A nanobody against glutamate formimidoyltransferase: mutations and their predicted effects

A lone lysine was the only basic residue at the site studied here on glutamate formimidoyltransferase, a surface formed mostly by β-strands and bordered by loops and an acidic stretch of helix. All structures and outcomes below were predicted computationally, and none came from experiment.

Target sequence: MPLVAYNVNLSTNNLQIATDIAKKVRYISGGFRFVKALGIELEDRGIVQVSMNLTDYSKTSIYRVFETIKMEAERYGVQVVGSEIVGLVPLKAIVDTADYYLRLENFSIDQVLETRI

Starting nanobody: QVQLVESGGGLVRPGGSLRLSCAASGSTFGILFMGWYRQAPGKQRELVARITNSGSTKYADSVKGRFTISRDNAKNAVYLQMNSLKPEDTAVYYCNAKDPFDDDKNYWGQGTQVTVSS

In silico complex, binder last:
Amino acid sequence: MPLVAYNVNLSTNNLQIATDIAKKVRYISGGFRFVKALGIELEDRGIVQVSMNLTDYSKTSIYRVFETIKMEAERYGVQVVGSEIVGLVPLKAIVDTADYYLRLENFSIDQVLETRI
Amino acid sequence: QVQLVESGGGLVRPGGSLRLSCAASGSTFGILFMGWYRQAPGKQRELVARITNSGSTKYADSVKGRFTISRDNAKNAVYLQMNSLKPEDTAVYYCNAKDPFDDDKNYWGQGTQVTVSS
């Protein structure tokens, strides 16, 4: 199963907030089964990040982790200011995210033009 | 399993510059945290600079403003630009790669000597 490296940047410089949110999403602290996470200081930007490895994107989707981090940040008055996928990512991980946010009905990856050419 | 090979060390006069390079092997380079450490004779190995998989940097106080760490994920390479070198920068410089989520995935190069002397 390809690993997905995924980071979420927060509108605070308080490392403890990122660390607390990381604990909510990582498996070893009671979060998602296939997520490793820790808080990181981005000193050169003056913000903090939840840095993550998703070890099975088919069981724990990127968008579920993203939405959970966004929800947790709101209790601190903190906004998600951006996120990033580090390196390569499986097409299905992206398609599942688009499917979710567009609320597509009966969508299949076989409808993606590039899967049929 | 990542293998790291440093290059670019040498002898330089005070005030000079060197650029260290670290070539990495392995398919996971882009997600690793990369760093440069140094060890002078009789001293413990110390962090010089670190760069995250997001490109965020951290420096030892003794090198801030003089050294710049960078990475090129397309080339699987990490660099340390060292300017305004001082005799106290003399050390063996080691490239480091680590998975911040797995203490067993912590890899070291063999080191390159940097000597700053008149």

Numbering runs sequentially along each chain, not by an antibody scheme. In CDR1 of the starting binder, I31 rested on target A5 and V86, and F33 on target I40. In CDR2, binder N53, S54 and S56 donated or accepted hydrogen bonds, and K58 paired with target E43. In CDR3, F101 lay across target K36, A37, L38, S51, M52 and N53. Each mutant was made from the best design so far, called the current lead.

Mutant 1. With I to L at position 31, R to A at 50, S to T at 54 and F to M at 101, predicted affinity was far lower than that of the starting design. No reliable binding pose emerged. Binder R50 had only grazed target E41, but I31 and F101 had supplied packing, and S54 had hydrogen-bonded to target N7, Q49 and E84. Even these conservative replacements changed side-chain shape, though the loss could not be assigned to any one.

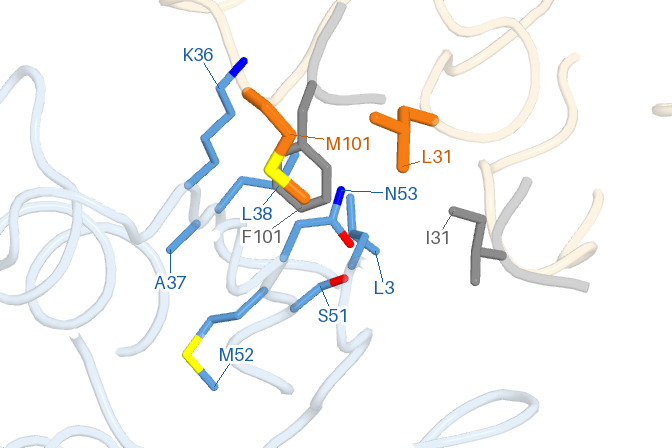
F to M at 101 and I to L at 31 near target L3, K36, L38 and N53, with old side chains gray, new ones orange and target residues blue. Throughout, dashed lines are the polar contacts of just the one model drawn; a bond that most other predictions lack is treated as absent in the text.

Mutant 2. The predicted effect on binding of L to I at position 32, in CDR1, was null. Binder L32 had made no consistent contact, whereas isoleucine brushed target L38, I40 and S51. Binder T52 gained packing against target I40 while I31 left target A5, and these changes may have cancelled. The mutation was not kept.

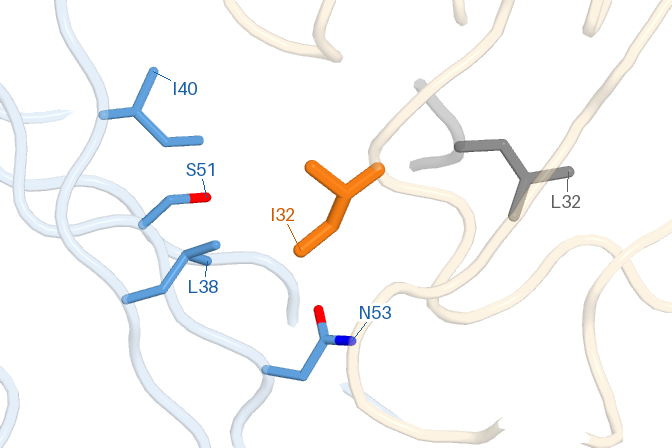
L to I at 32 beside target L38, I40 and S51.

Mutant 3. Introduced together, G to T at position 30, L to I at 32, K to H at 58 and D to E at 102 produced a predicted gain in binding. Binder E102, one methylene longer than the unengaged aspartate, formed a salt bridge with target K36. H58 traded the lysine's salt bridge with target E43 for a hydrogen bond and packing, while T30 and I32 touched the target only lightly. Elsewhere, binder F29 reached target L3 and T57 hydrogen-bonded to target D44. The new salt bridge was a plausible contributor, but this mutant did not isolate it. All four mutations entered the current lead.

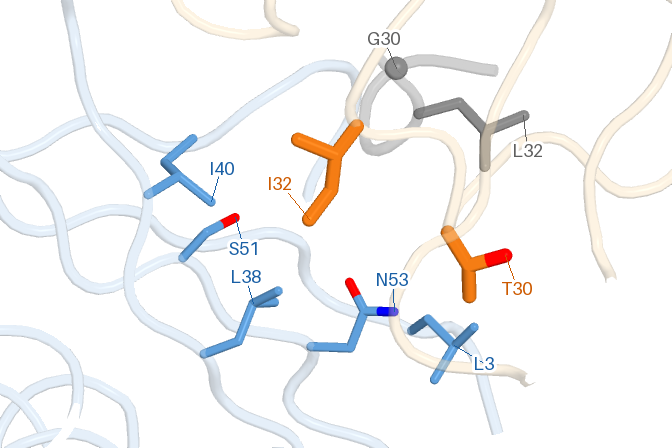
G to T at 30 and L to I at 32 near target L3, L38, I40 and N53, with the old binder laid onto the new pose.

Mutant 4. Given H to Y at position 58 and P to M at 100, predicted binding dropped sharply. Binder H58 had held target E43, and P100 had packed against target L38; their replacements barely reached these partners. Binder S54 also lost its bonds to target N7 and E84, and E102 its salt bridge. Larger side chains, or the loss of proline's rigidity in CDR3, may have unsettled the wider interface.

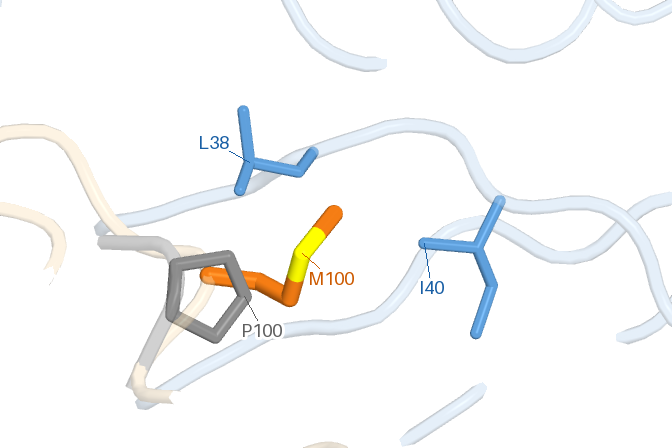
P to M at 100 beside target L38 and I40.

Mutant 5. For F to L at position 101, predicted affinity was similar to that of the current lead. Leucine covered the same target residues, K36, A37, L38, M52 and N53, and binder E102 added a hydrogen bond to target N53. The patch thus appeared to accept hydrophobic bulk without an aromatic ring. F101 was retained.

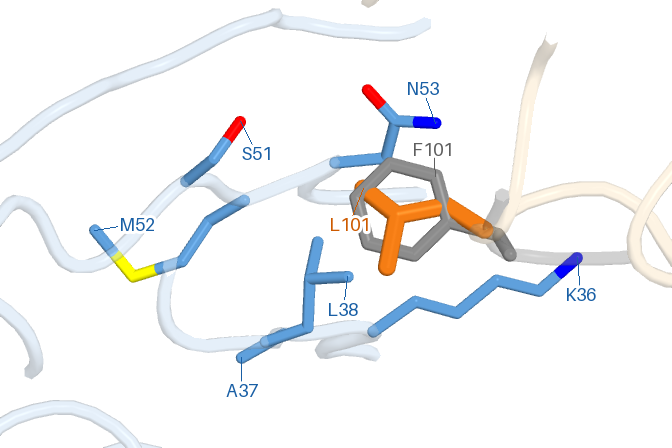
F to L at 101 against target K36, A37, L38, M52 and N53.

Mutant 6. The modelled effect of S to D at position 54 with S to E at 56 was strongly unfavorable, and no pose could be trusted. Binder S54 had bonded to target N7, Q49 and E84. S56 had rested on target L42 and bonded to target D44 and the backbone of E43. Replacing these hydroxyls with carboxylates probably both removed hydrogen-bond donors and set negative charge against an acidic surface.

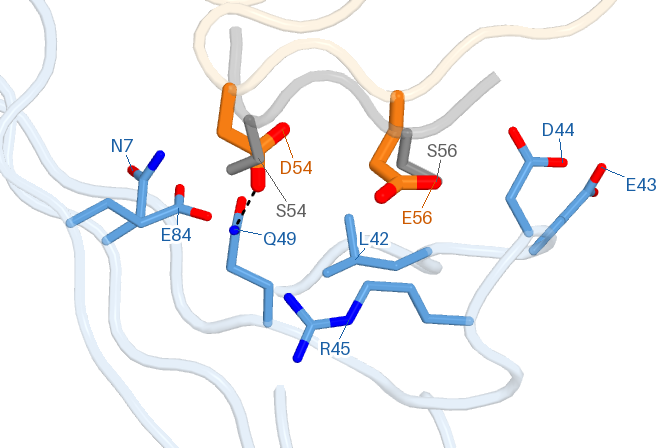
S to D at 54 and S to E at 56 near target N7, E43, D44, Q49 and E84.

Mutant 7. Introduced into the current lead, E to D at position 102 produced a predicted loss in binding. The salt bridge to target K36 disappeared, as did a hydrogen bond from binder T57 to target D44. Since the charge was unchanged, aspartate was probably too short to reach the lysine. This single reversion supported a role for E102 in mutant 3.

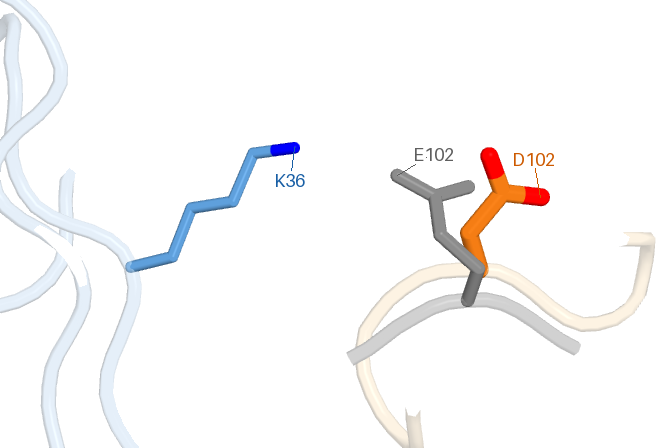
E to D at 102 beside target K36.

Mutant 8. Given R to L at position 50 and F to E at 101, computed binding fell steeply, leaving no dependable pose. Binder R50 had no lasting target contact, whereas F101 covered the patch around target A37, L38 and M52. A carboxylate would be costly to bury there, even near target K36, although an indirect role for R50 could not be excluded.

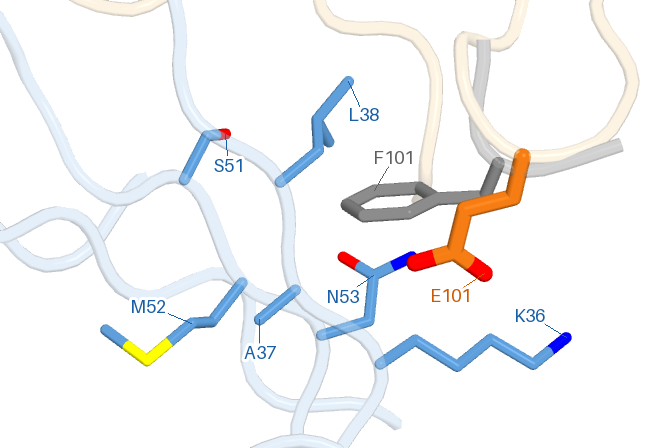
F to E at 101 near target K36, A37, L38 and M52, with the mutant laid onto the earlier design's pose.

Mutant 9. With F to W at position 33 and F to Y at 101, predicted affinity was far below that of the current lead. Binder W33 lost the contact F33 had made with target I40, and Y101 kept only target K36 of its former partners. Both mutations enlarged an aromatic side chain and added a polar group, which either spot may have been unable to accommodate.

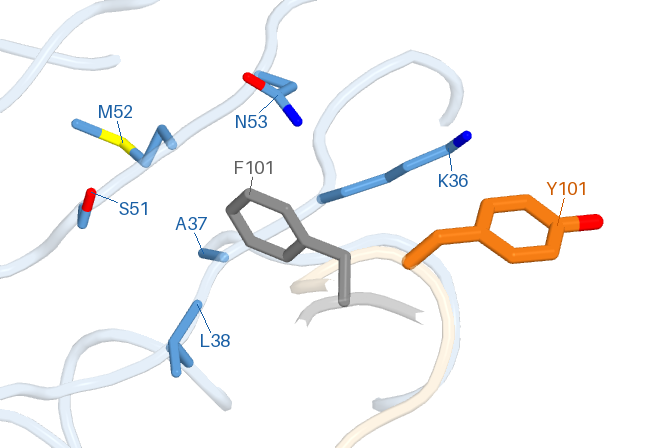
F to Y at 101 beside target K36, A37, L38, M52 and N53.

Mutant 10. T to Q at position 57 had no appreciable predicted effect on binding. Threonine had bonded to target D44 through both backbone and side chain, while glutamine kept only the backbone bond. The side-chain bond therefore seemed dispensable. The current lead was unchanged.

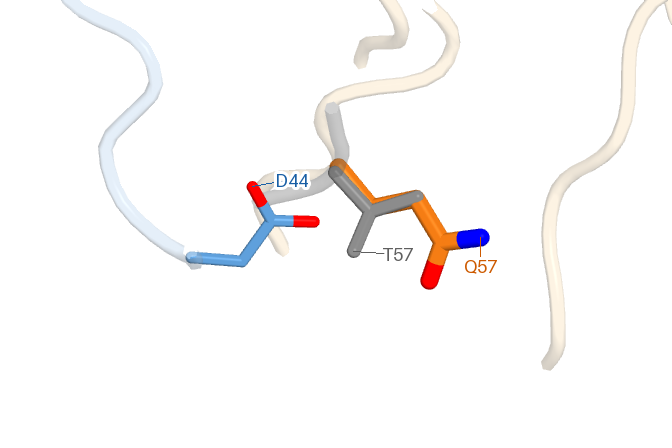
T to Q at 57 beside target D44.

Mutant 11. Together, R to W at position 50, S to N at 54, S to P at 56 and E to R at 102 produced a large predicted loss in binding. The complex could not be modelled with confidence. The mutations removed both serine hydroxyls facing the target's polar residues, constrained the CDR2 backbone and put a positive charge where the partner of target K36 had been. Any of these, or the bulky tryptophan, could have been responsible.

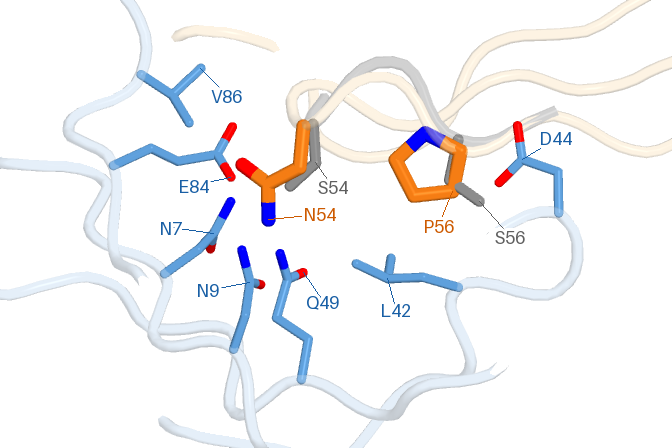
S to N at 54 and S to P at 56 near target N7, L42, D44, Q49 and E84, with the mutant laid onto the earlier design's pose.

Mutant 12. Given F to Y at position 29 and T to S at 57, predicted binding rose. Binder F29 had packed against target L3, whereas Y29 hydrogen-bonded to that residue's backbone and lay on target A5, V86 and G87. S57 kept only the backbone bond to target D44. Binder T30 gained contacts with target L3 and N53, and I32 settled on target S51. Tyrosine, offering both a ring and a hydroxyl to the target's loops, was the likelier cause, though it was not tested alone. Both mutations entered the current lead.

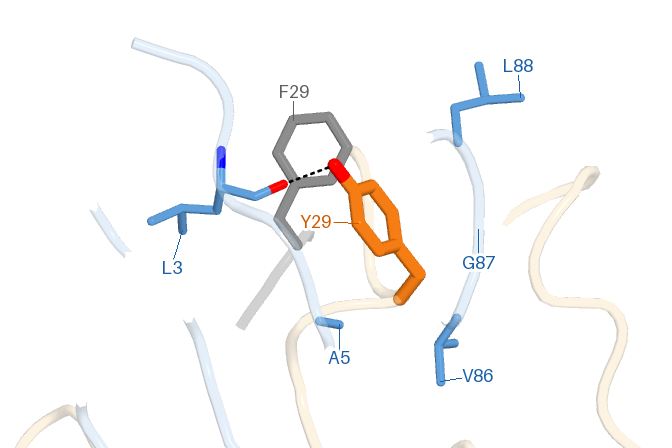
F to Y at 29 near target L3, A5, V86, G87 and L88, with the old binder laid onto the new pose.

Mutant 13. With F to I at position 33 and F to S at 101, predicted affinity was far lower than the current lead's. Binder I33 packed against target I40, which F33 by now only skimmed, but S101 touched only target K36. The pose shifted, and binder Y29 lost target L3, A5 and V86. Serine was probably too small and polar to anchor CDR3.

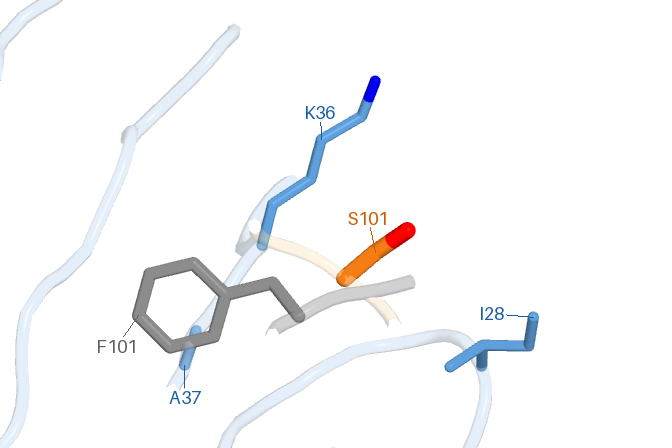
F to S at 101 near target I28, K36 and A37, with the old binder laid onto the new pose.

Mutant 14. The computed effect of Y to D at position 29, T to E at 30, N to I at 53 and S to N at 54 was highly unfavorable. No credible pose remained. Binder Y29 and T30 had packed on the target, and binder N53 and S54 had both bonded to target N7. Charge placed on a nonpolar surface and a disrupted hydrogen-bond network were both plausible causes.

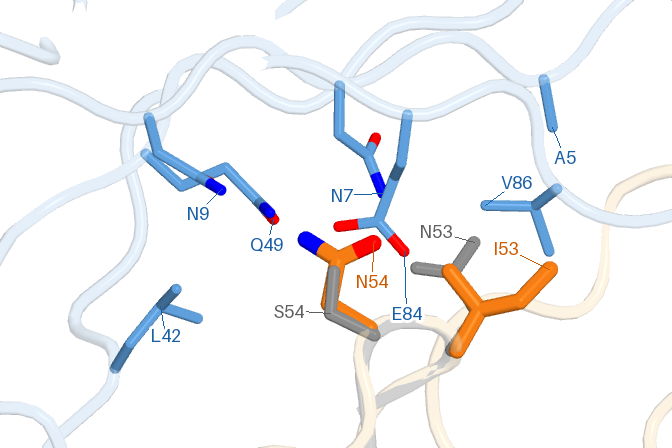
S to N at 54 and N to I at 53 near target N7, Q49, E84 and V86, with the mutant laid onto the earlier design's pose.

Mutant 15. Introduced into the current lead, T to F at position 52 and E to D at 102 produced a large predicted loss in binding, with no reliable pose. Binder T52 had packed against target I40, and E102 had paired with target K36. Aspartate alone had cost less in mutant 7, suggesting that phenylalanine added to the loss, perhaps by crowding target I40.

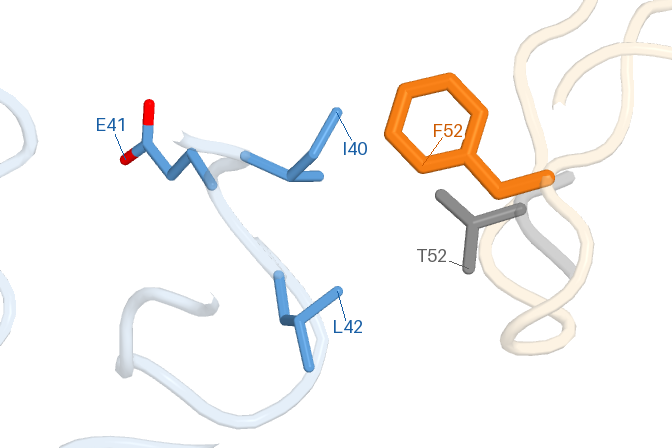
T to F at 52 beside target I40, E41 and L42.

Mutant 16. Given T to G at position 30, which restored the starting residue, predicted binding rose. Glycine gave up packing on target L3 and N53 but kept the backbone bond to the latter. Binder Y29 moved from target L3 and A5 to L88, packing on it and bonding to its backbone. Binder I32 gained target I40, while H58 lost its packing on target E43. Removing the side chain may have freed CDR1 to seat its neighbors better. The mutation entered the current lead.

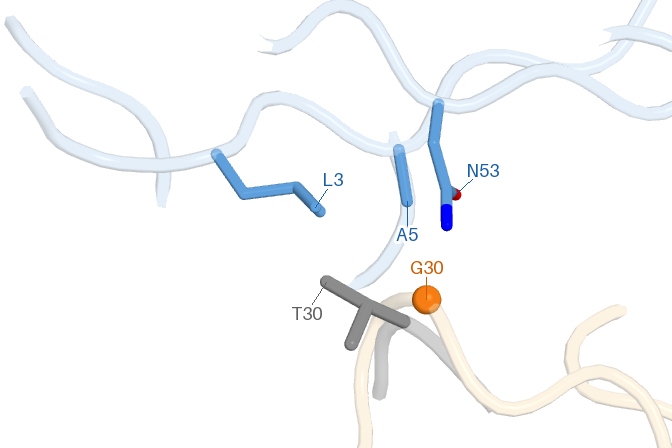
T to G at 30 near target L3, A5 and N53.

Mutant 17. With I to L at position 32, F to L at 33, F to Y at 101 and E to P at 102, predicted affinity was far lower than the current lead's. Binder L32 kept target S51 but lost L38 and I40, although L33 packed on the latter. Y101 left most of its patch for target I28 and K36, and P102 lay on target R26 and I28 with no salt bridge. Binder Y29 also lost target V86 and G87. New contacts, including a backbone bond between binder P100 and target A37, apparently did not compensate.

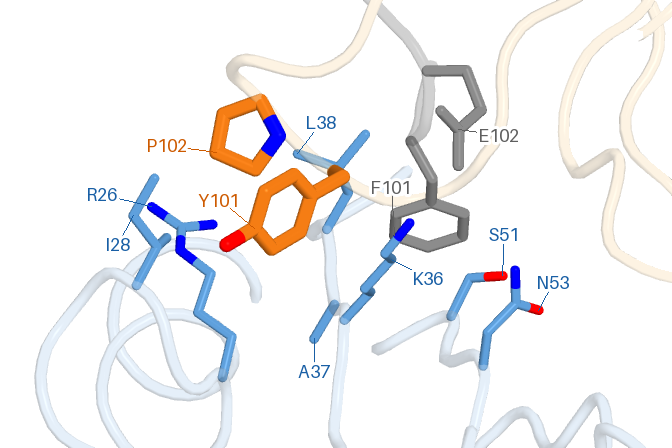
F to Y at 101 and E to P at 102 near target R26, I28, K36 and L38.

The best design was mutant 16, which had a confidently modelled interface and was predicted to bind far better than the start. It carried F to Y at position 29, L to I at 32, T to S at 57, K to H at 58 and D to E at 102.

Final nanobody: QVQLVESGGGLVRPGGSLRLSCAASGSTYGIIFMGWYRQAPGKQRELVARITNSGSSHYADSVKGRFTISRDNAKNAVYLQMNSLKPEDTAVYYCNAKDPFEDDKNYWGQGTQVTVSS

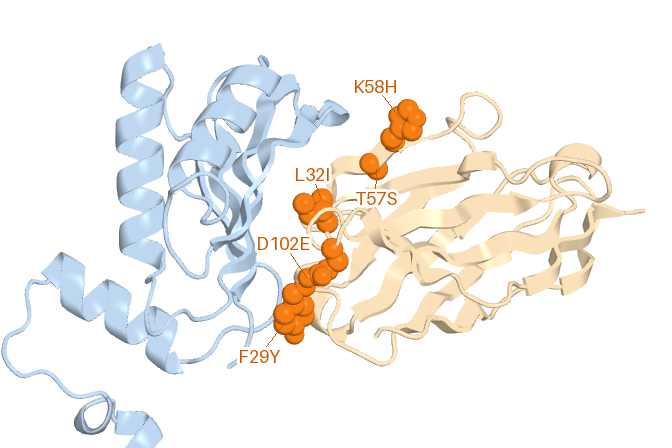
The final complex, with the target pale blue, the binder pale orange and side chains differing from the start as orange spheres.

The predictions favored a binder with hydrophobic anchors around a polar CDR2. Position 101 suited phenylalanine or leucine over target A37, L38 and M52, flanked by P100 and by a glutamate at 102 long enough to reach target K36. In CDR1, they favored tyrosine at 29 against target V86, G87 and L88, with glycine at 30; I32 packed on target L38 and I40 but had been neutral alone. In CDR2, the best design kept a compact T52 on target I40, hydrogen-bonding side chains at 53, 54 and 56 facing target N7, Q49, E84 and D44, and H58 on target E43. Position 57 bonded through its backbone and tolerated several side chains.

The predictions disfavored aspartate at 102 and threonine at 30. They also argued against replacing S54, placing acids at 54 and 56, adding bulk at 52, or putting polar or charged residues at 101, although those changes were seen only in combination with others.